Designing a minibinder against the ribonuclease P protein component

How does a small helical protein grip a surface that mixes positive charge with exposed hydrocarbon? The ribonuclease P protein component from Bacteroidales poses this problem, with lysines and arginines lying beside aliphatic and aromatic side chains. A binder has to match both kinds of chemistry while fitting the shape of the site. The structures here are modeled, so read every effect on binding as a prediction, not a measurement.

The target sequence is: MFTLPKKERIHGTQAVSRLLAKGRYGYCGALKYCWLFPNGEEESRIMVSVSKRFFKRAVKRNLLKRRLRESYRLQKDQFPAGLDIMFVYNSKEILESGDIYALVGEIASELRSKLASDGQGD

The starting binder is: QSFYDEIMELYENEFEYGGDPNEILERIGVMLLNDEYYEDVSDEEYDEDMKAAKEVLKKIKKEAPNVNKELLKFLFSLLDDDQ

Each variant carries mutations in the binder and is compared with the template, the best design so far.

What does D47N+K73M+D82I do to the starting design? The variant ranks lower. Binder Asp47, on helix 3, gives up a salt bridge to target Lys56, and Met73, on helix 4, fails to keep the lysine's contact with target Tyr27. The new loop residue Ile82 reaches target Arg53, apparently without making up the difference. The lost charge pair is a plausible cause, though it is not tested alone.

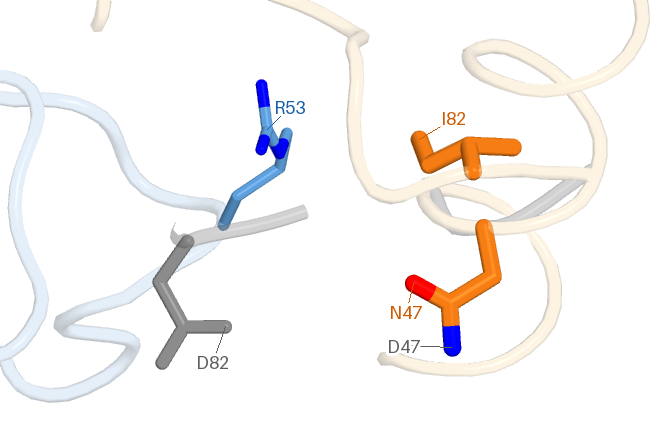
D82I and D47N near target Arg53, with the old binder laid onto the new pose, old side chains in gray, new ones in orange and target residues in blue. Dashes in these pictures mark polar contacts in a single prediction; some don't hold up in repeat predictions, and the text doesn't count them.

How does F3I+K73N+D81E fare? Predicted binding is reduced. Binder position 3 has no lasting target contact either way, and Asn73 only grazes target Tyr27. Loop residue Asp81 forms a salt bridge with target Arg53 that the longer glutamate does not keep, so reach may matter as well as charge. Binder Phe74 also slips off target Tyr33.

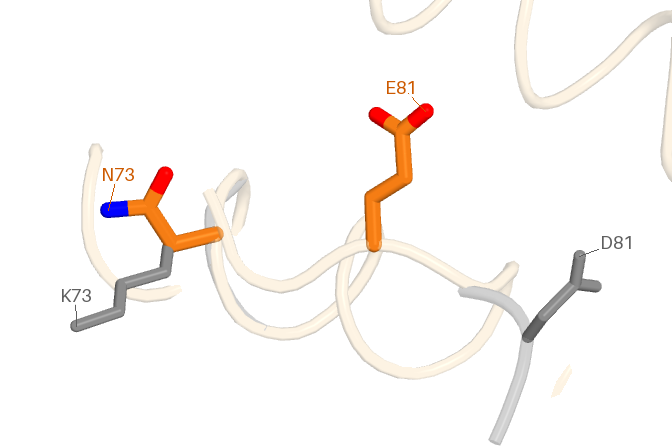
D81E and K73N, with the old binder laid onto the new pose and no target residue near enough to draw.

What about M8E+V30I+Y38I? Predicted binding is essentially unchanged, and the template stays. Binder position 8 does not engage the target, while Ile30 on helix 2 covers target Thr13, Val16 and Ser17 just as valine does. In the loop, Ile38 keeps a backbone hydrogen bond to target Lys52 and adds packing against Lys52 and Arg61. Binder Leu33 loses target Leu20, so gains and losses may cancel.

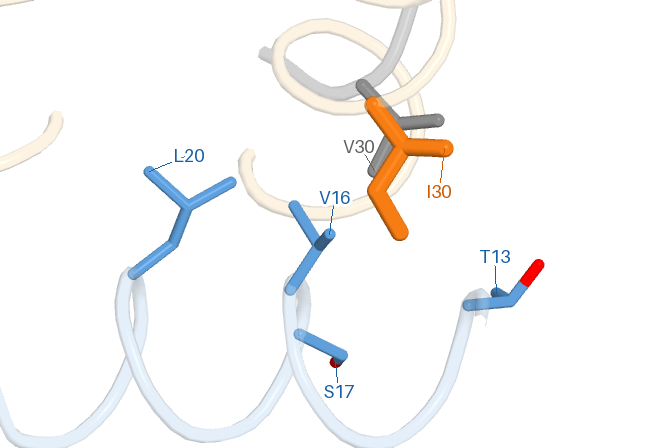
V30I beside target Thr13, Val16, Ser17 and Leu20.

What does K73N do by itself? It is predicted to be harmless, but is not carried forward. The binder's lysine lies against target Tyr27, which the shorter asparagine hardly reaches, so that contact seems dispensable. The earlier decline with F3I+K73N+D81E therefore more likely involves the other mutations, with D81E the natural suspect.

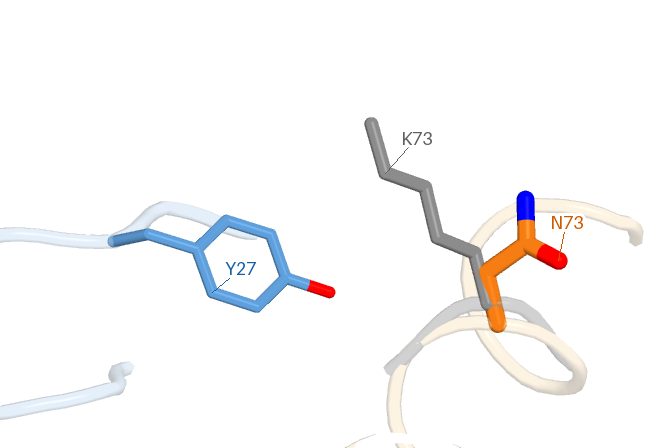
K73N next to target Tyr27.

What happens when D35Q swaps an acid for an amide? The variant ranks about level with the template, which is retained. Binder Asp35, in the loop after helix 2, forms a salt bridge with target Lys65, whereas glutamine simply rests against that lysine. Charged groups pay to shed water when they pair, which may explain why this bridge adds little over a neutral contact.

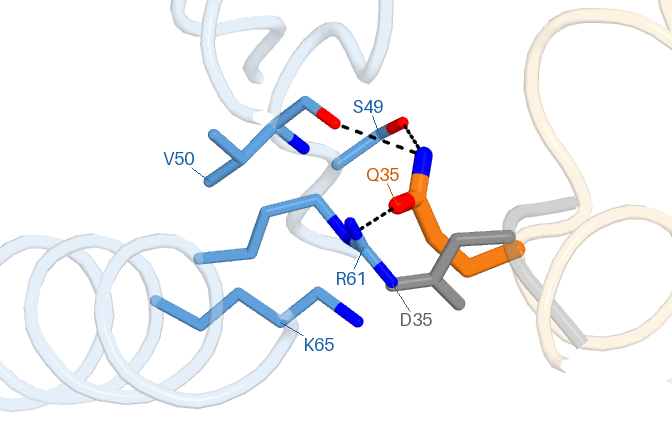
D35Q among target Ser49, Val50, Arg61 and Lys65.

And N34M, next door in the same loop? Predicted affinity increases, and this variant becomes the template. Binder Asn34 only brushes target Thr13, but methionine settles against Gly12, Thr13 and Val16. Since the mutation comes alone, it earns the credit. The likely reason is that a long, flexible, nonpolar side chain covers a patch that the short amide leaves open.

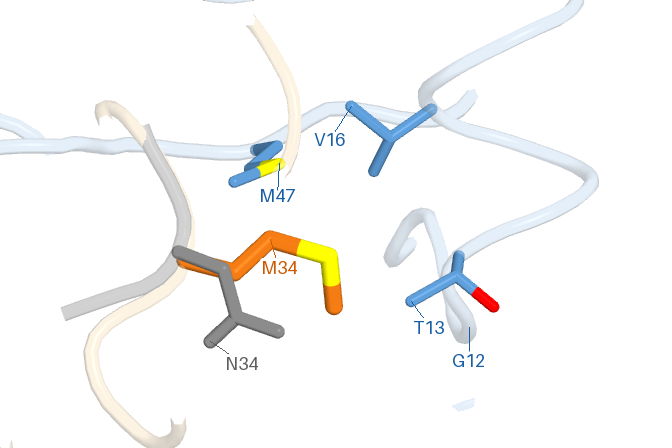
N34M with target Gly12, Thr13, Val16 and Met47.

How does the same exchange work in another loop, as N68M? It ranks far lower. Binder Asn68 makes only glancing contact with target Leu20 and Ala21, and the variant cannot be placed on the target with confidence, so there are no new contacts to interpret. Asparagine often supports turns and helix starts, and losing such a role is one possibility.

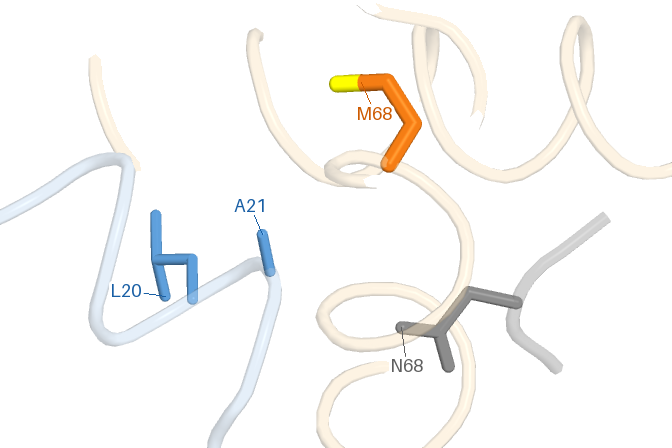
N68M near target Leu20 and Ala21, with the variant laid onto the earlier design's pose.

What follows from G29Y on helix 2? Predicted affinity decreases sharply. Binder Gly29 scarcely meets target Leu20, while tyrosine contacts Val16, Leu20, Met86 and Val88. Its neighbors pay, however: binder Glu26 loses its hydrogen bond to target Ser17, Val30 leaves that serine, and Leu33 leaves target Leu20. The ring probably wedges in where the helix needs to lie close.

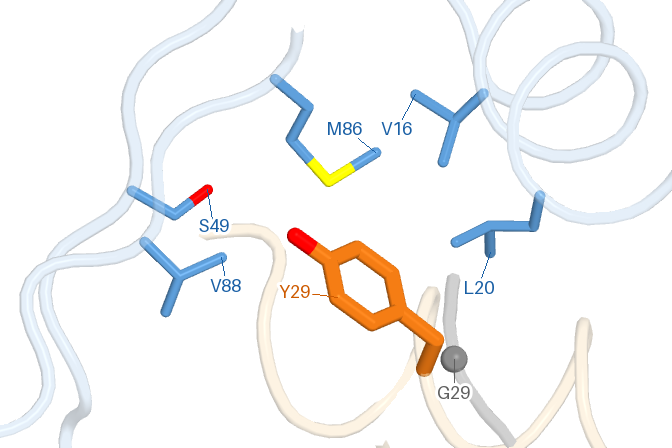
G29Y among target Val16, Leu20, Ser49, Met86 and Val88.

Where does Y38E+E70F+F74Y land? It comes out far behind in the prediction. Binder Glu38 gains salt bridges to target Arg61 and Lys65 but drops the backbone hydrogen bond to Lys52. On helix 4, Phe70 lies against target Tyr25 as glutamate does, while Tyr74 loses phenylalanine's packing and backbone hydrogen bond with target Tyr27. The added hydroxyl may suit this strand surface poorly, although any of the mutations could contribute.

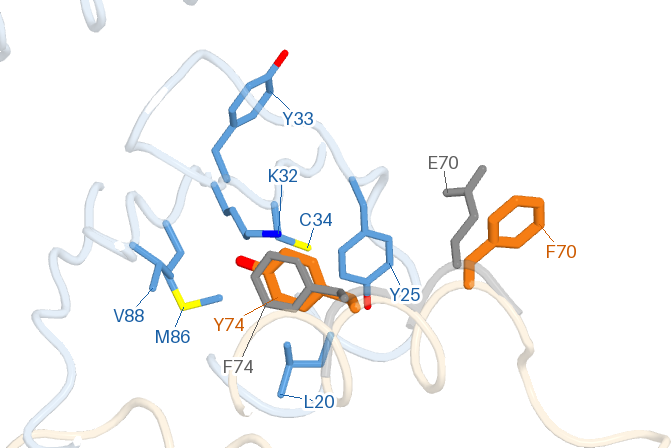
F74Y and E70F with target residues including Tyr25, Lys32 and Tyr33.

What is the effect of F74W+S77N+D81Y? The combination is predicted to be harmful. Binder Trp74 extends onto target Cys34 and Val88 but lacks the backbone hydrogen bond to Tyr27. Asn77 still hydrogen bonds to target Lys32, though without serine's backbone bond to it. Tyr81 lies against target Arg53 and Phe54 in place of a salt bridge. The wider packing apparently fails to repay the altered polar contacts.

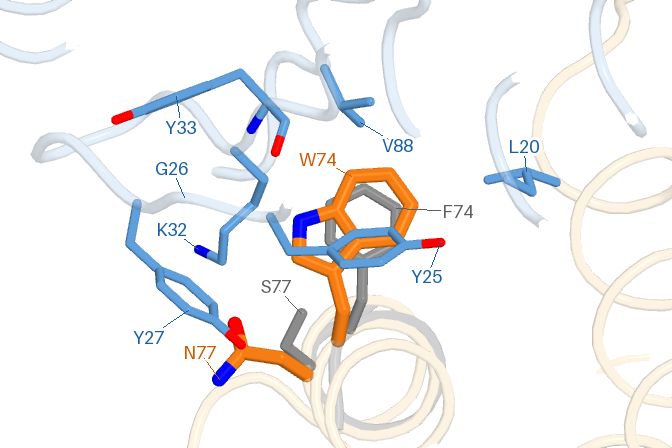
F74W and S77N with target residues including Tyr25, Tyr27, Lys32, Tyr33 and Val88.

How about D35L+Y37P+F74Y? Predicted binding is greatly reduced. Binder Leu35 loses target Lys65 altogether, and Pro37 gives up a faint contact with target Thr13. Tyr74 keeps target Tyr25 and Tyr27 but leaves Lys32 and Tyr33. F74Y now appears in two large declines, which casts suspicion on it, though proline could also distort the loop.

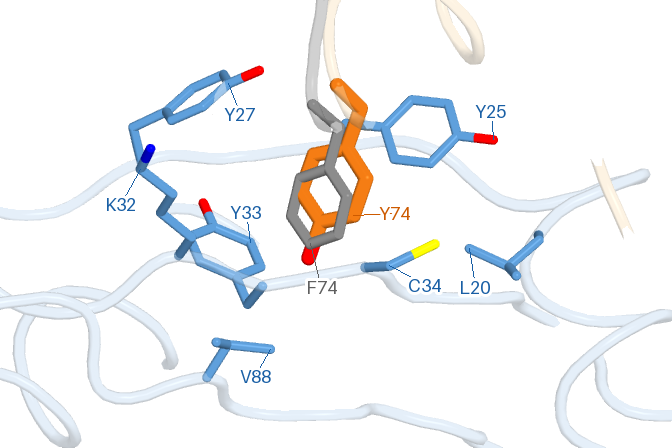
F74Y with target residues including Tyr25, Tyr27, Lys32 and Tyr33.

What comes of I24V+Y46F+L79F? The ranking hardly moves, so the template stands. Binder position 24 makes no stable target contact in either form. On helix 3, Phe46 retains the packing against target Lys52, Arg53 and Lys56 but loses tyrosine's hydrogen bond to the Arg53 backbone, while Phe79 gains a backbone hydrogen bond to that arginine. The ring at position 46 may matter more than its hydroxyl.

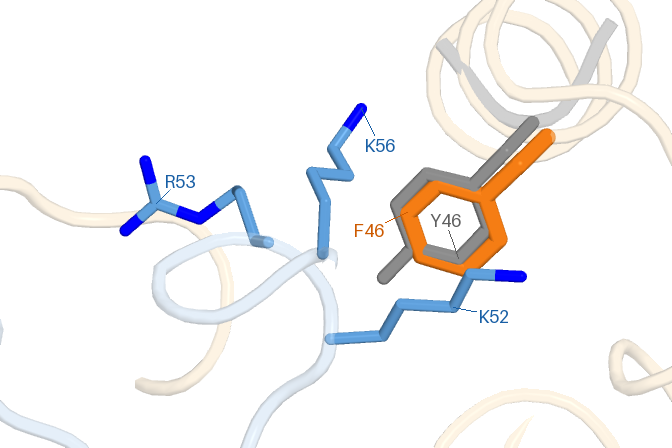
Y46F beside target Lys52, Arg53 and Lys56.

How does Y38W+L71V+D80T compare? It ranks lower. Binder Trp38 adds packing against target Lys52, and Thr80 makes a backbone hydrogen bond to target Arg53. On helix 4, Leu71 spans target Leu20 and Tyr25, but valine reaches only Tyr25, and binder Phe74 loses its backbone bond to target Tyr27. Valine is shorter and less suited to helices, so it may loosen this segment.

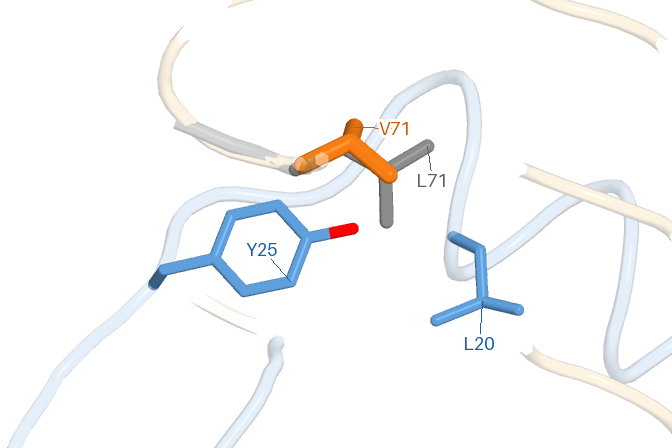
L71V with target Leu20 and Tyr25.

What does M34L+D47S+E70R bring? Predicted affinity decreases. Binder Leu34 touches target Val16 and Met47 but misses Gly12 and Thr13, and Ser47 forfeits the salt bridge to target Lys56. Arg70 still rests on target Tyr25. Backbone hydrogen bonds to target Lys52 and Tyr27 also disappear. Removing two acids and adding a base plausibly works against such a positive site, but the effects cannot be separated.

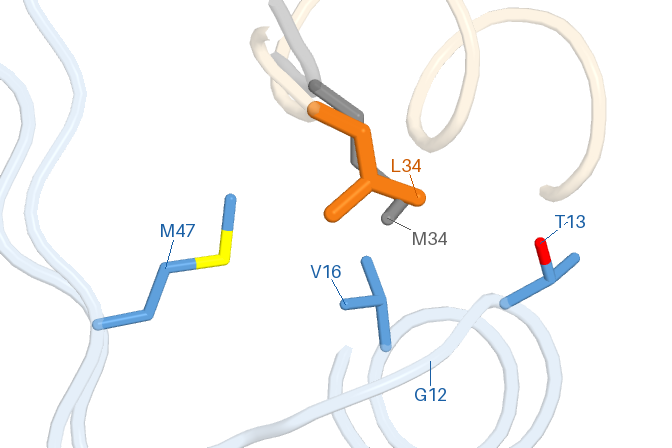
M34L with target Gly12, Thr13, Val16 and Met47.

What does V30I do alone? Predicted binding is about the same, and the template keeps valine. Either binder side chain meets target Thr13, Val16 and Ser17, so the extra carbon seems to find nothing new to cover.

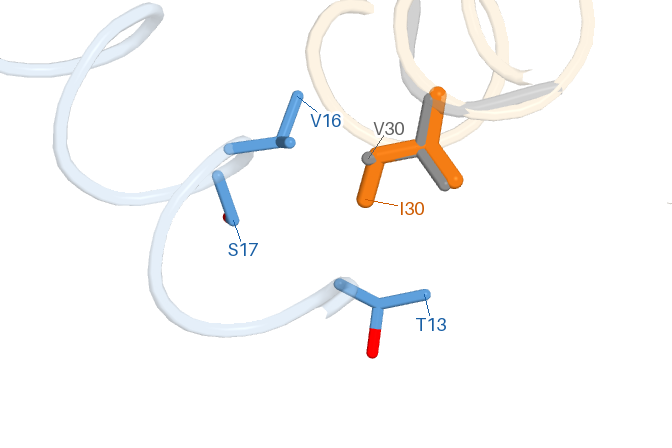
V30I against target Thr13, Val16 and Ser17.

Where does E26V+M31L+Y38T place? It comes out ahead in the prediction and becomes the template. On helix 2, binder Glu26 hydrogen bonds to target Ser17 and touches Ala21, whereas valine packs against Ser17, Leu20 and Ala21. Position 31 holds no lasting target contact. Thr38 preserves the backbone hydrogen bond to target Lys52, and binder Val41 adds its own, although binder Val30 and Leu33 lose some packing. A nonpolar fit at position 26 is a reasonable explanation, but credit belongs to the set.

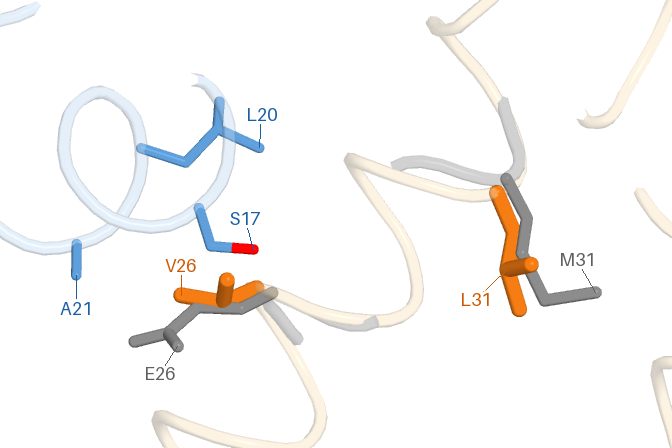
E26V and M31L with target Ser17, Leu20 and Ala21.

And what of V41W+D47L+S77D? It is predicted to be very harmful. Binder Trp41 merely keeps the loop's backbone bond to target Lys52, and Leu47 loses the salt bridge to target Lys56. Asp77 pairs with target Lys32 and bonds to Asn90, but serine's backbone hydrogen bonds to both vanish, as do those from binder Phe74 to target Tyr27 and binder Leu78 to target Arg53. The new charge pair seems a poor exchange for these losses.

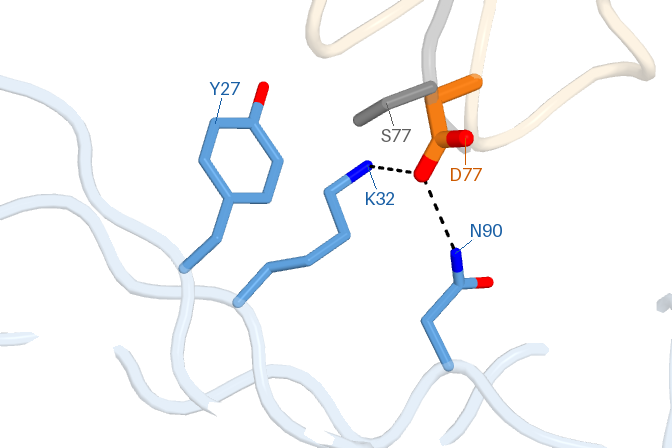
S77D with target Tyr27, Lys32 and Asn90.

The best design overall carries E26V+M31L+N34M+Y38T. It ranks higher than the start, and its interface is predicted with confidence.

Its sequence is: QSFYDEIMELYENEFEYGGDPNEILVRIGVLLLMDEYTEDVSDEEYDEDMKAAKEVLKKIKKEAPNVNKELLKFLFSLLDDDQ

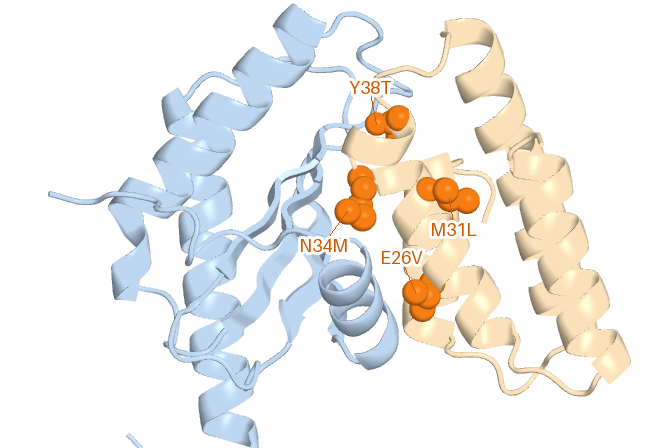
The final complex, with the target in pale blue, the binder in pale orange and side chains that differ from the start as orange spheres.

What, then, does this target want? The predictions favor nonpolar side chains along binder helix 2 and its loop: Val26 and valine or isoleucine at 30 against the target helix, Leu33 against target Met86 and Val88, and above all Met34 over target Gly12, Thr13 and Val16. On helix 4 they favor Leu71 and Phe74 against the target's aromatic strand residues, with a small, polar Ser77 bonding to target Lys32 and Asn90.

Around the target's basic loop, the predictions favor backbone hydrogen bonds from binder positions 38 and 41, an aromatic ring at 46, and aspartate at 47 facing target Lys56. Every variant that replaces binder Asp47, Phe74, Ser77 or Asp81 ranks lower, though always alongside other mutations. The clearest things to avoid are a bulky ring at binder Gly29 and methionine in place of Asn68. More broadly, the predictions favor side chains that cover open surface without unseating the helices already in place.